Scientist: A phenylalanine sits at the center of this site on our target, a bacterial HepT-like domain-containing protein.

The target sequence is: MDKLGQATLKAEVAADCEVLANAVAVARERLGQGSAPQLEACAFHLVRAYNAIEQMGLRIAKAFENHIDDERGWHTELIHRLCLAITGVRPRFFPRELTPDLMELRGFRHLIVHAYDVNLRKDRTVGVLEAAERIANRLPTLIETFFAQLSTEQRGGG

The starting minibinder, 88 residues long, is: MSRRERRRRRRRLRRRFERLQERFSDDQEGFYRMIDDFFDKHGGSGLYVALAQFLFPPDDDSEIIPSEEQLDFYEDFLDFAEEYLDSQ

The two are predicted to dock like this:
């Protein structure tokens, strides 16, 4: 990938990061208001947050891993792939310590969008929100680390 | 309303939503602010979780077909969004 492609990818990933951060902030605000309609609003913004993570992950995967979105089940493997370094292709994007948080948010999104009859529990929604907040807090540093590692690995030093 | 009729209605509402998205262009903050205003006016009942299903459809195409009540709610959302844009 040339320098223009890396700069474009980084800008797109940063925009997805802002979407995630905004979604998480609104989810926290809505949860703090404490009513049942506000819990539903919180859950909505958590789904929005996961979609931002998934979009970001897809951009990275497509930049290095051709045709990933052409296959059924790509959503199942996407997050796990981003937790792996692919030797000679790309460094790891998500550190392994975030895997539980990523899987919790993914599971929540899956529950919400696949099952109409969900009874939202506040304690579970708080846990998902906390996971999303941990991801959002780490993500700006993860983006910088990833692109710095790409520059180093491409012999031009970036 | 039959499952087939609800599926067709979902497609019509989806196309209407896509046209509305064009009117928001690249104003993502404005779009989600409008959604939050809609929540404030139409709170309760669990139907807001169903809005997530409409806006962020399943990627595996499991075809969870909305109920008639959910479809009415999606239409109310689209009516609200159009009125919001017309008032700008």
């Amino acid at each position: 990938m040339d320098k223009l492609g890396q700069a474009t990818l980084k800008a797109e990933v940063a925009a997805d990061c802002e979407v995630l951060a905004n979604a998480v902030a609104v989810a926290r605000e809505r949860l703090g208001q404490g009513s049942a309609p506000q819990l539903e609003a919180c859950a909505f913004h958590l789904v929005r947050a996961y979609n931002a993570i998934e979009q970001m992950g897809l951009r990275i995967a497509k930049a290095f891993e051709n045709h990933i979105d052409d296959e059924r089940g790509w959503h199942t493997e996407l997050i796990h792939r981003l937790c792996l370094a692919i030797t000679g292709v790309r460094p790891r994007f998500f550190p392994r310590e975030l895997t539980p948080d990523l899987m919790e948010l993914r599971g929540f999104r899956h529950l919400i969008v696949h099952a109409y009859d969900v009874n939202l529990r506040k304690d579970r929604t708080v846990g998902v929100l906390e996971a999303a907040e941990r991801i959002a807090n780490r993500l700006p540093t993860l983006i910088e680390t990833f692109f710095a590692q790409l520059s180093t690995e491409q012999r031009g030093g970036g | 309303m039959s499952r087939r009729e609800r599926r067709r209605r979902r497609r019509r509402l989806r196309r209407r939503f896509e046209r509305l998205q064009e009117r928001f262009s690249d104003d993502q903050e404005g779009f989600y602010r409008m959604i939050d205003d809609f929540f404030d006016k139409h709170g309760g009942s669990g139907l807001y979780v169903a809005l997530a299903q409409f806006l962020f459809p399943p990627d595996d195409d499991s075809e969870i077909i909305p109920s008639e009540e959910q479809l009415d709610f999606y239409e109310d959302f689209l009516d609200f969004a159009e009125e919001y844009l017309d008032s700008q």

How do they meet?

Colleague: That phenylalanine, target F44, lies against the binder's second and third helices. Nearby, target R30 pairs with binder D36 and D40, while a binder loop reaches toward target H114. All structures and outcomes here come from computer prediction, not experiment. Each candidate is compared with the reference, the best design so far.

Scientist: What does the binder change Q53I, in helix 3, do?

Colleague: It ranks about level, so the reference stays. Isoleucine still touches target V113 but loses glutamine's hydrogen bond to the backbone of target I112. A new backbone hydrogen bond from binder F56 to target R109 may compensate.

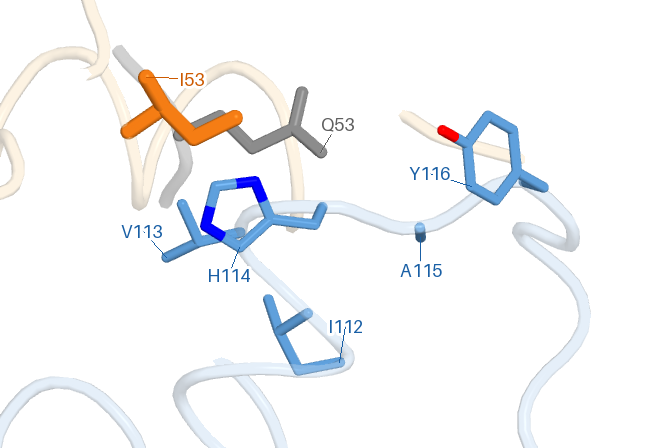
Q53I is shown with the old side chain in gray, the new in orange and target I112 through Y116 in blue. Throughout, dashed lines are the polar contacts of just the one model drawn; the text follows the consensus of the predictions, so the two can differ.

Scientist: And E29I, in helix 2?

Colleague: It outperforms the start in silico and becomes the reference. Glutamate only grazes target N22, whereas isoleucine rests against both E18 and N22. Better packing may help, as may removing a negative charge near E18.

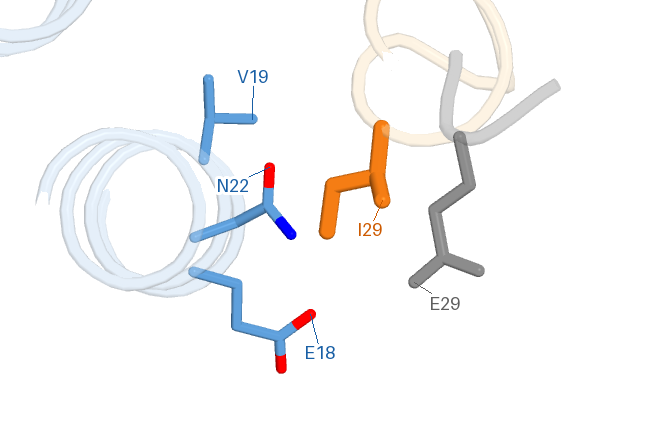
E29I appears beside target E18, V19 and N22.

Scientist: What about D36L in helix 2, V49I in helix 3, and P58I and E63D in the following loop?

Colleague: That candidate ranks far lower and is dropped. It cannot be placed reliably on the target, so its contacts are unknown. Leucine could not keep D36's salt bridge to target R30 or hydrogen bond to H45, but no single change can be blamed.

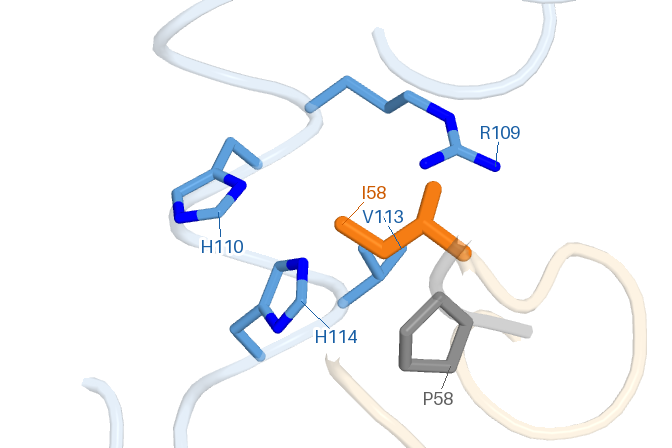
P58I is overlaid on the reference pose near target R109, V113 and H114.

Scientist: How does Y48W, in helix 3, fare?

Colleague: The predicted effect is positive, and the change is carried forward. Tryptophan keeps tyrosine's contacts with target E40, A41 and F44 and also reaches R30. Its larger ring probably covers this patch more fully.

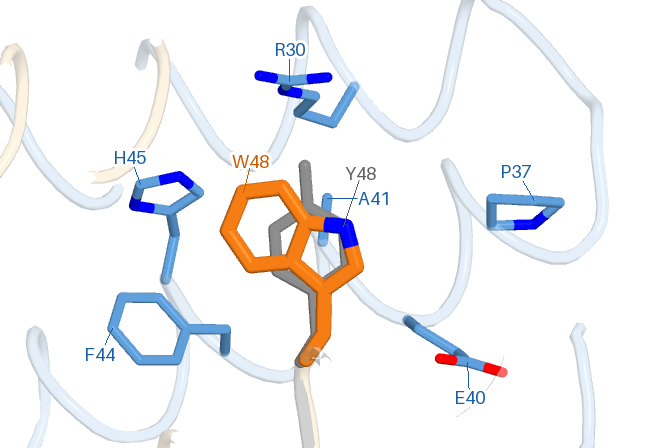
Y48W is drawn with target R30, E40, A41 and F44.

Scientist: What happens with F56S, just past helix 3?

Colleague: It underperforms by a wide margin in silico, so F56 stays. The ring lies against target F44, V47, R48 and N51, while serine touches only V113. A small polar side chain presumably leaves that surface uncovered.

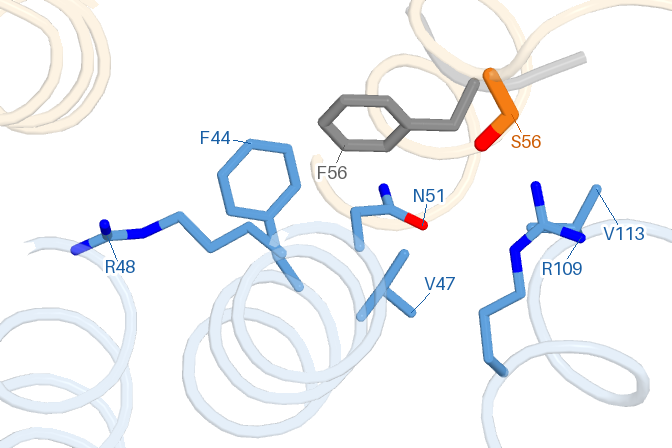
F56S is shown among target F44, V47, R48, N51 and V113.

Scientist: Suppose F39L in helix 2 and H42Q in the next loop join V49I and Q53R?

Colleague: Together they rank higher, and all enter the reference. Binder I49 settles against target E40 and I112, which valine only brushes. R53 keeps glutamine's hydrogen bonds to the target backbone at I112 and A115, and binder D59 gains a salt bridge to target R109. Positions 39 and 42 make no lasting contact before or after. Fuller packing at 49 is a plausible cause, but it is not isolated.

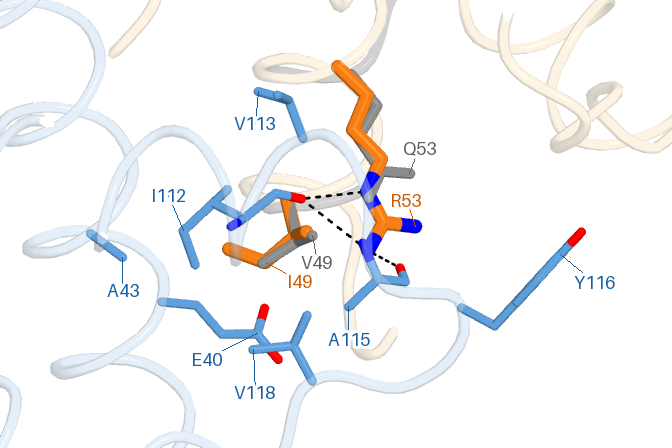
Q53R and V49I appear with target E40, I112, V113 and A115.

Scientist: What does I64W do, in the loop after helix 3?

Colleague: Its predicted effect is neutral, and I64 remains. Isoleucine touches target H114 and Y116, while tryptophan finds no stable partner, which suggests those contacts contribute little.

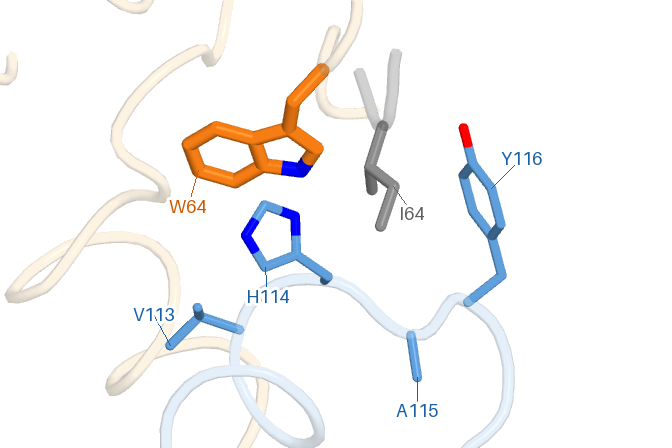
I64W is drawn near target H114 and Y116.

Scientist: And G46Y, before helix 3, and A52R, within it, combined with F56W and I64L?

Colleague: The predicted effect is strongly negative, so none is kept. No dependable arrangement of the complex emerges. In the reference, the backbone of binder G46 bonds to target E40, A52 meets target F44, and F56 covers target V47, R48 and N51. Enlarging them together might crowd the interface.

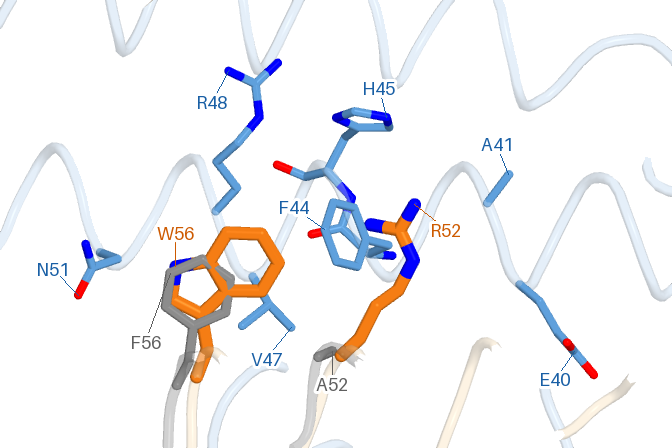
F56W and A52R are overlaid on the reference pose beside target F44, V47, R48 and N51.

Scientist: How about Y32R and D40Y in helix 2, with the loop changes D60N and E63K?

Colleague: This candidate ranks far below the reference, which stands. Binder position 32 gives up target F44 and R48 for V26, and position 40 still touches target R30 but without a salt bridge. The loop positions lose only faint contacts. The helix changes look likelier to be responsible, though they cannot be separated from the rest.

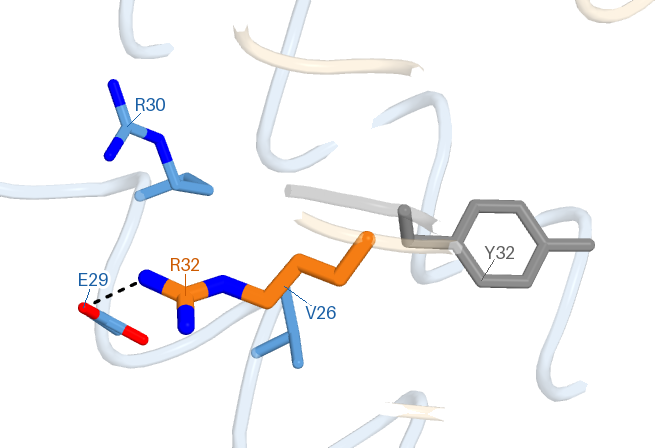
Y32R is shown near target V26, E29 and R30, with the old binder overlaid on the new pose.

Scientist: What about I64V?

Colleague: It roughly ties with the reference and is not adopted. The shorter valine loses target H114 and only skims Y116, apparently at little cost.

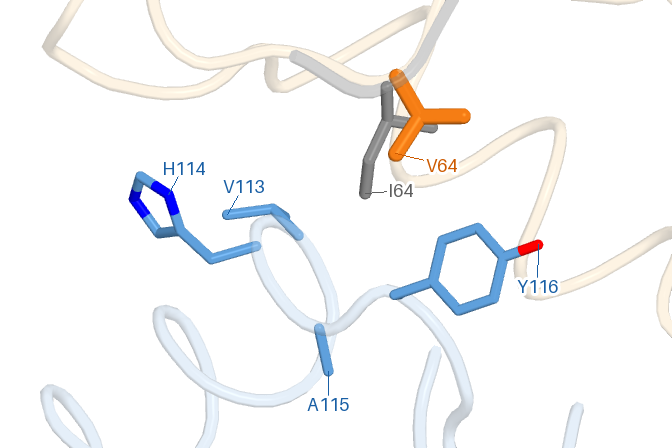
I64V appears beside target H114 and Y116.

Scientist: And G46S?

Colleague: The ranking is essentially unchanged, so glycine stays. Serine hydrogen-bonds to target E40, as glycine's backbone does, so there seems to be room for a small polar side chain.

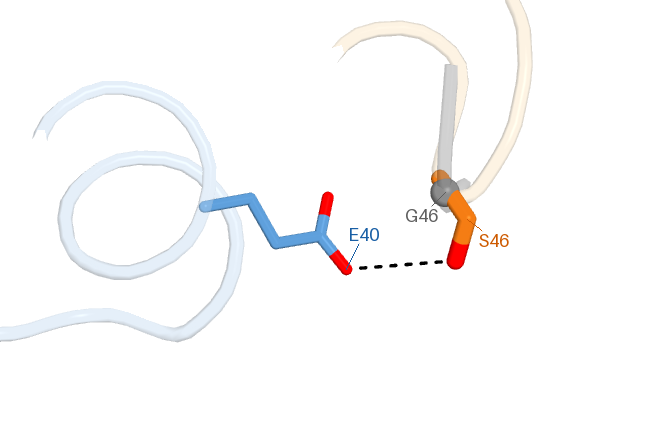
G46S is drawn with target E40.

Scientist: What comes of I29T, R53F, D59E and I64L together?

Colleague: They underperform heavily in silico and are discarded. Binder T29 loses target N22, and F53 touches target I112 and V113 without arginine's hydrogen bonds. E59 lacks the salt bridge to target R109, and L64 has no consistent contact. Other candidates tolerate similar losses at 53, 59 and 64, so the cost may come from position 29 or from their accumulation.

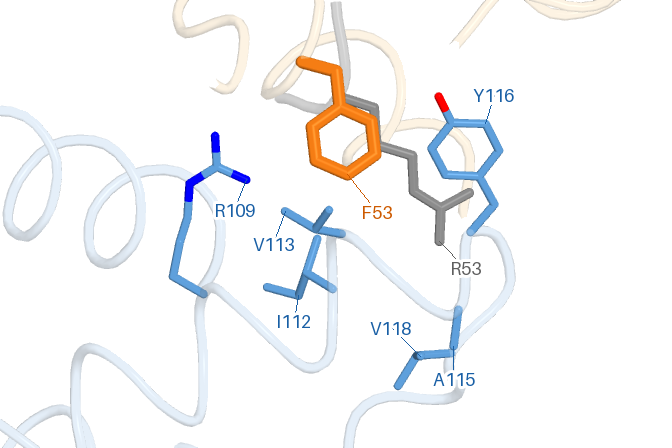
R53F is shown with target I112, V113 and A115.

Scientist: How does A52S, in helix 3, compare?

Colleague: It ranks far lower, and alanine is retained. Alanine's methyl group sits against target F44, whereas serine makes only glancing contact with F44, I112 and V113. A hydroxyl is probably costly to bury in this snug, nonpolar spot.

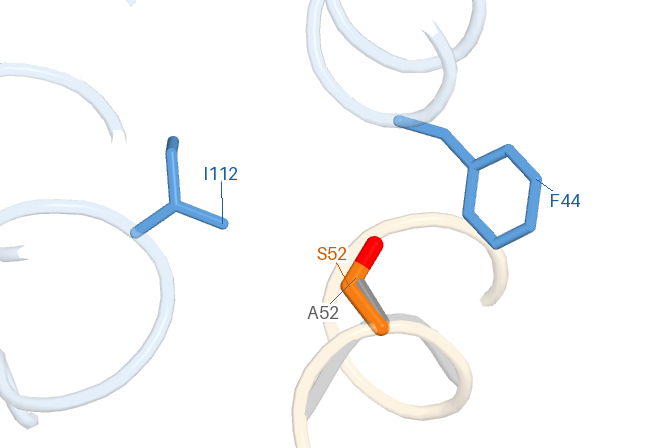
A52S appears with target F44 and I112.

Scientist: And I49M, on the same helix?

Colleague: It performs on a par in silico, leaving I49 in place. Methionine keeps target E40 and I112 and adds A43 and F44, but binder R53 loses its hydrogen bond to I112, and D59 its salt bridge. The gains and losses may cancel.

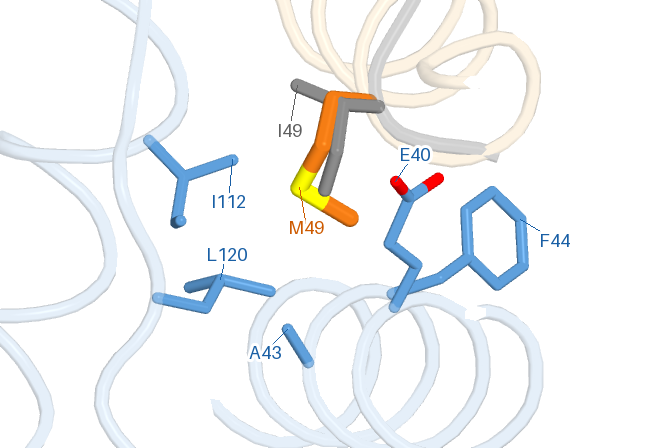
I49M is drawn among target E40, A43, F44 and I112.

Scientist: What does I64R do?

Colleague: The predicted effect is neutral, so the reference holds. Arginine keeps target Y116 and loses H114. This position seems largely indifferent to size and charge.

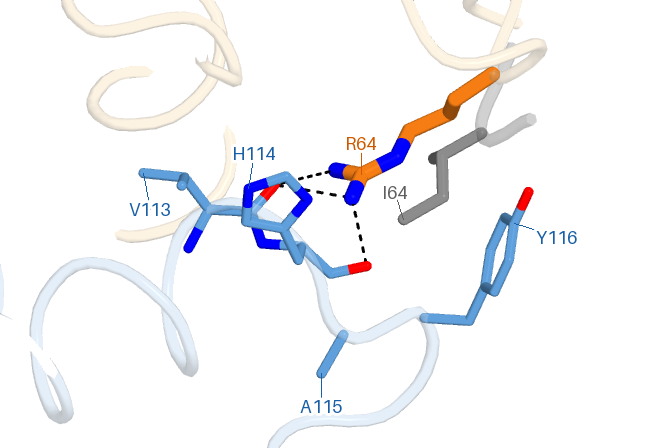
I64R is shown near target H114 and Y116.

Scientist: What about W48Y?

Colleague: It ranks lower, so tryptophan stays. Tyrosine still meets target E40, A41 and F44, but hydrogen-bonds to R30 instead of lying against it. Together with Y48W, this suggests that broad ring contact is worth more here than that bond.

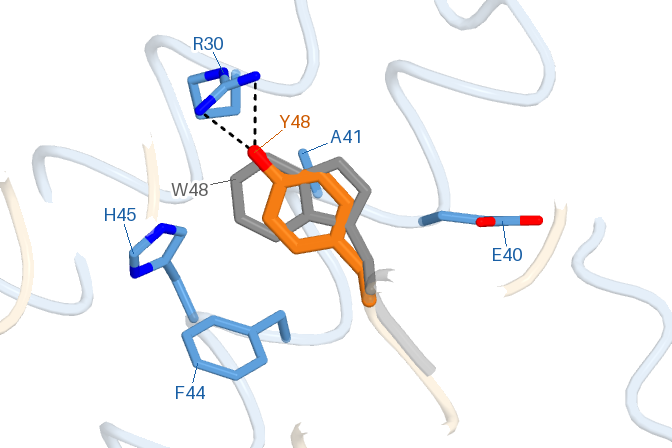
W48Y appears beside target R30, E40, A41 and F44.

Scientist: And Q28H, Y32I and D36R in helix 2, with L51F in helix 3?

Colleague: The predicted effect is large and negative, and the reference is unchanged. Binder H28 and F51 keep their respective target partners, V19 and F44, but I32 loses F44 and holds only R48. R36 puts a positive charge beside target R30, where aspartate forms a salt bridge. Repulsion and lost aromatic packing are both plausible causes.

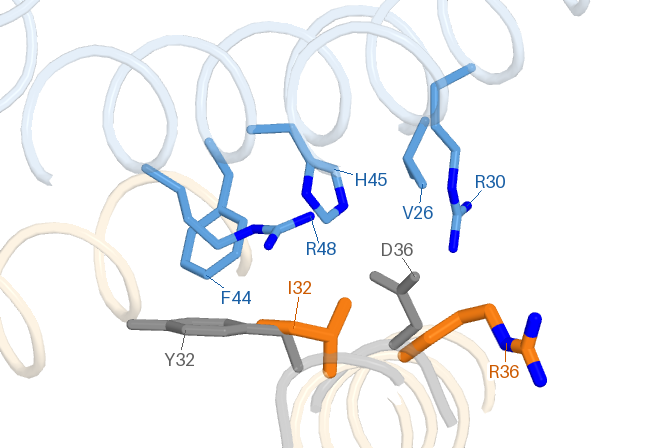
Y32I and D36R are drawn with target R30, F44, H45 and R48.

Scientist: Which design is best overall?

Colleague: The one carrying E29I, F39L, H42Q, Y48W, V49I and Q53R. It ranks far higher than the start, and its interface is predicted with confidence.

Its sequence is: MSRRERRRRRRRLRRRFERLQERFSDDQIGFYRMIDDFLDKQGGSGLWIALARFLFPPDDDSEIIPSEEQLDFYEDFLDFAEEYLDSQ

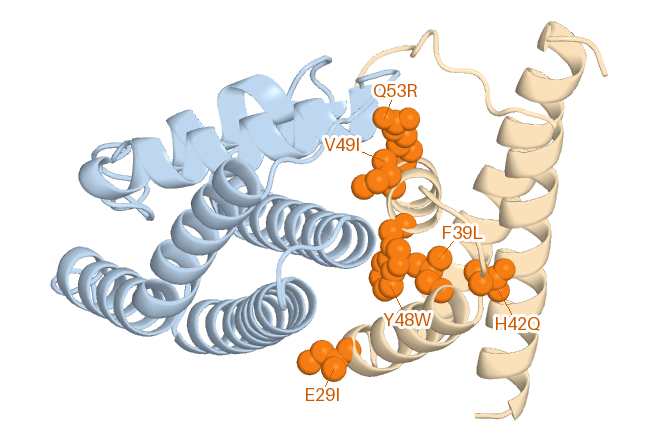
The final complex is shown with the target in pale blue, the binder in pale orange and side chains that differ from the start as orange spheres.

Scientist: So what does this target want from a binder?

Colleague: The predictions favor a close, nonpolar fit around target F44, supplied by binder Y32, I35, W48, L51, A52 and L55. Single changes give the clearest evidence: tryptophan over tyrosine at 48, alanine over serine at 52, phenylalanine over serine at 56, and isoleucine over glutamate at 29.

Less certainly, because the changes come in groups, they favor an aromatic ring at 32 and acidic side chains at 36 and 40, facing target R30. Binder position 49 accepts isoleucine or methionine, arginine at 53 suits the target backbone at I112 and A115, and 64 tolerates varied side chains. The predictions argue against small polar residues at 52 and 56, and probably against positive charge facing target R30 or several bulky additions around helix 3 at once.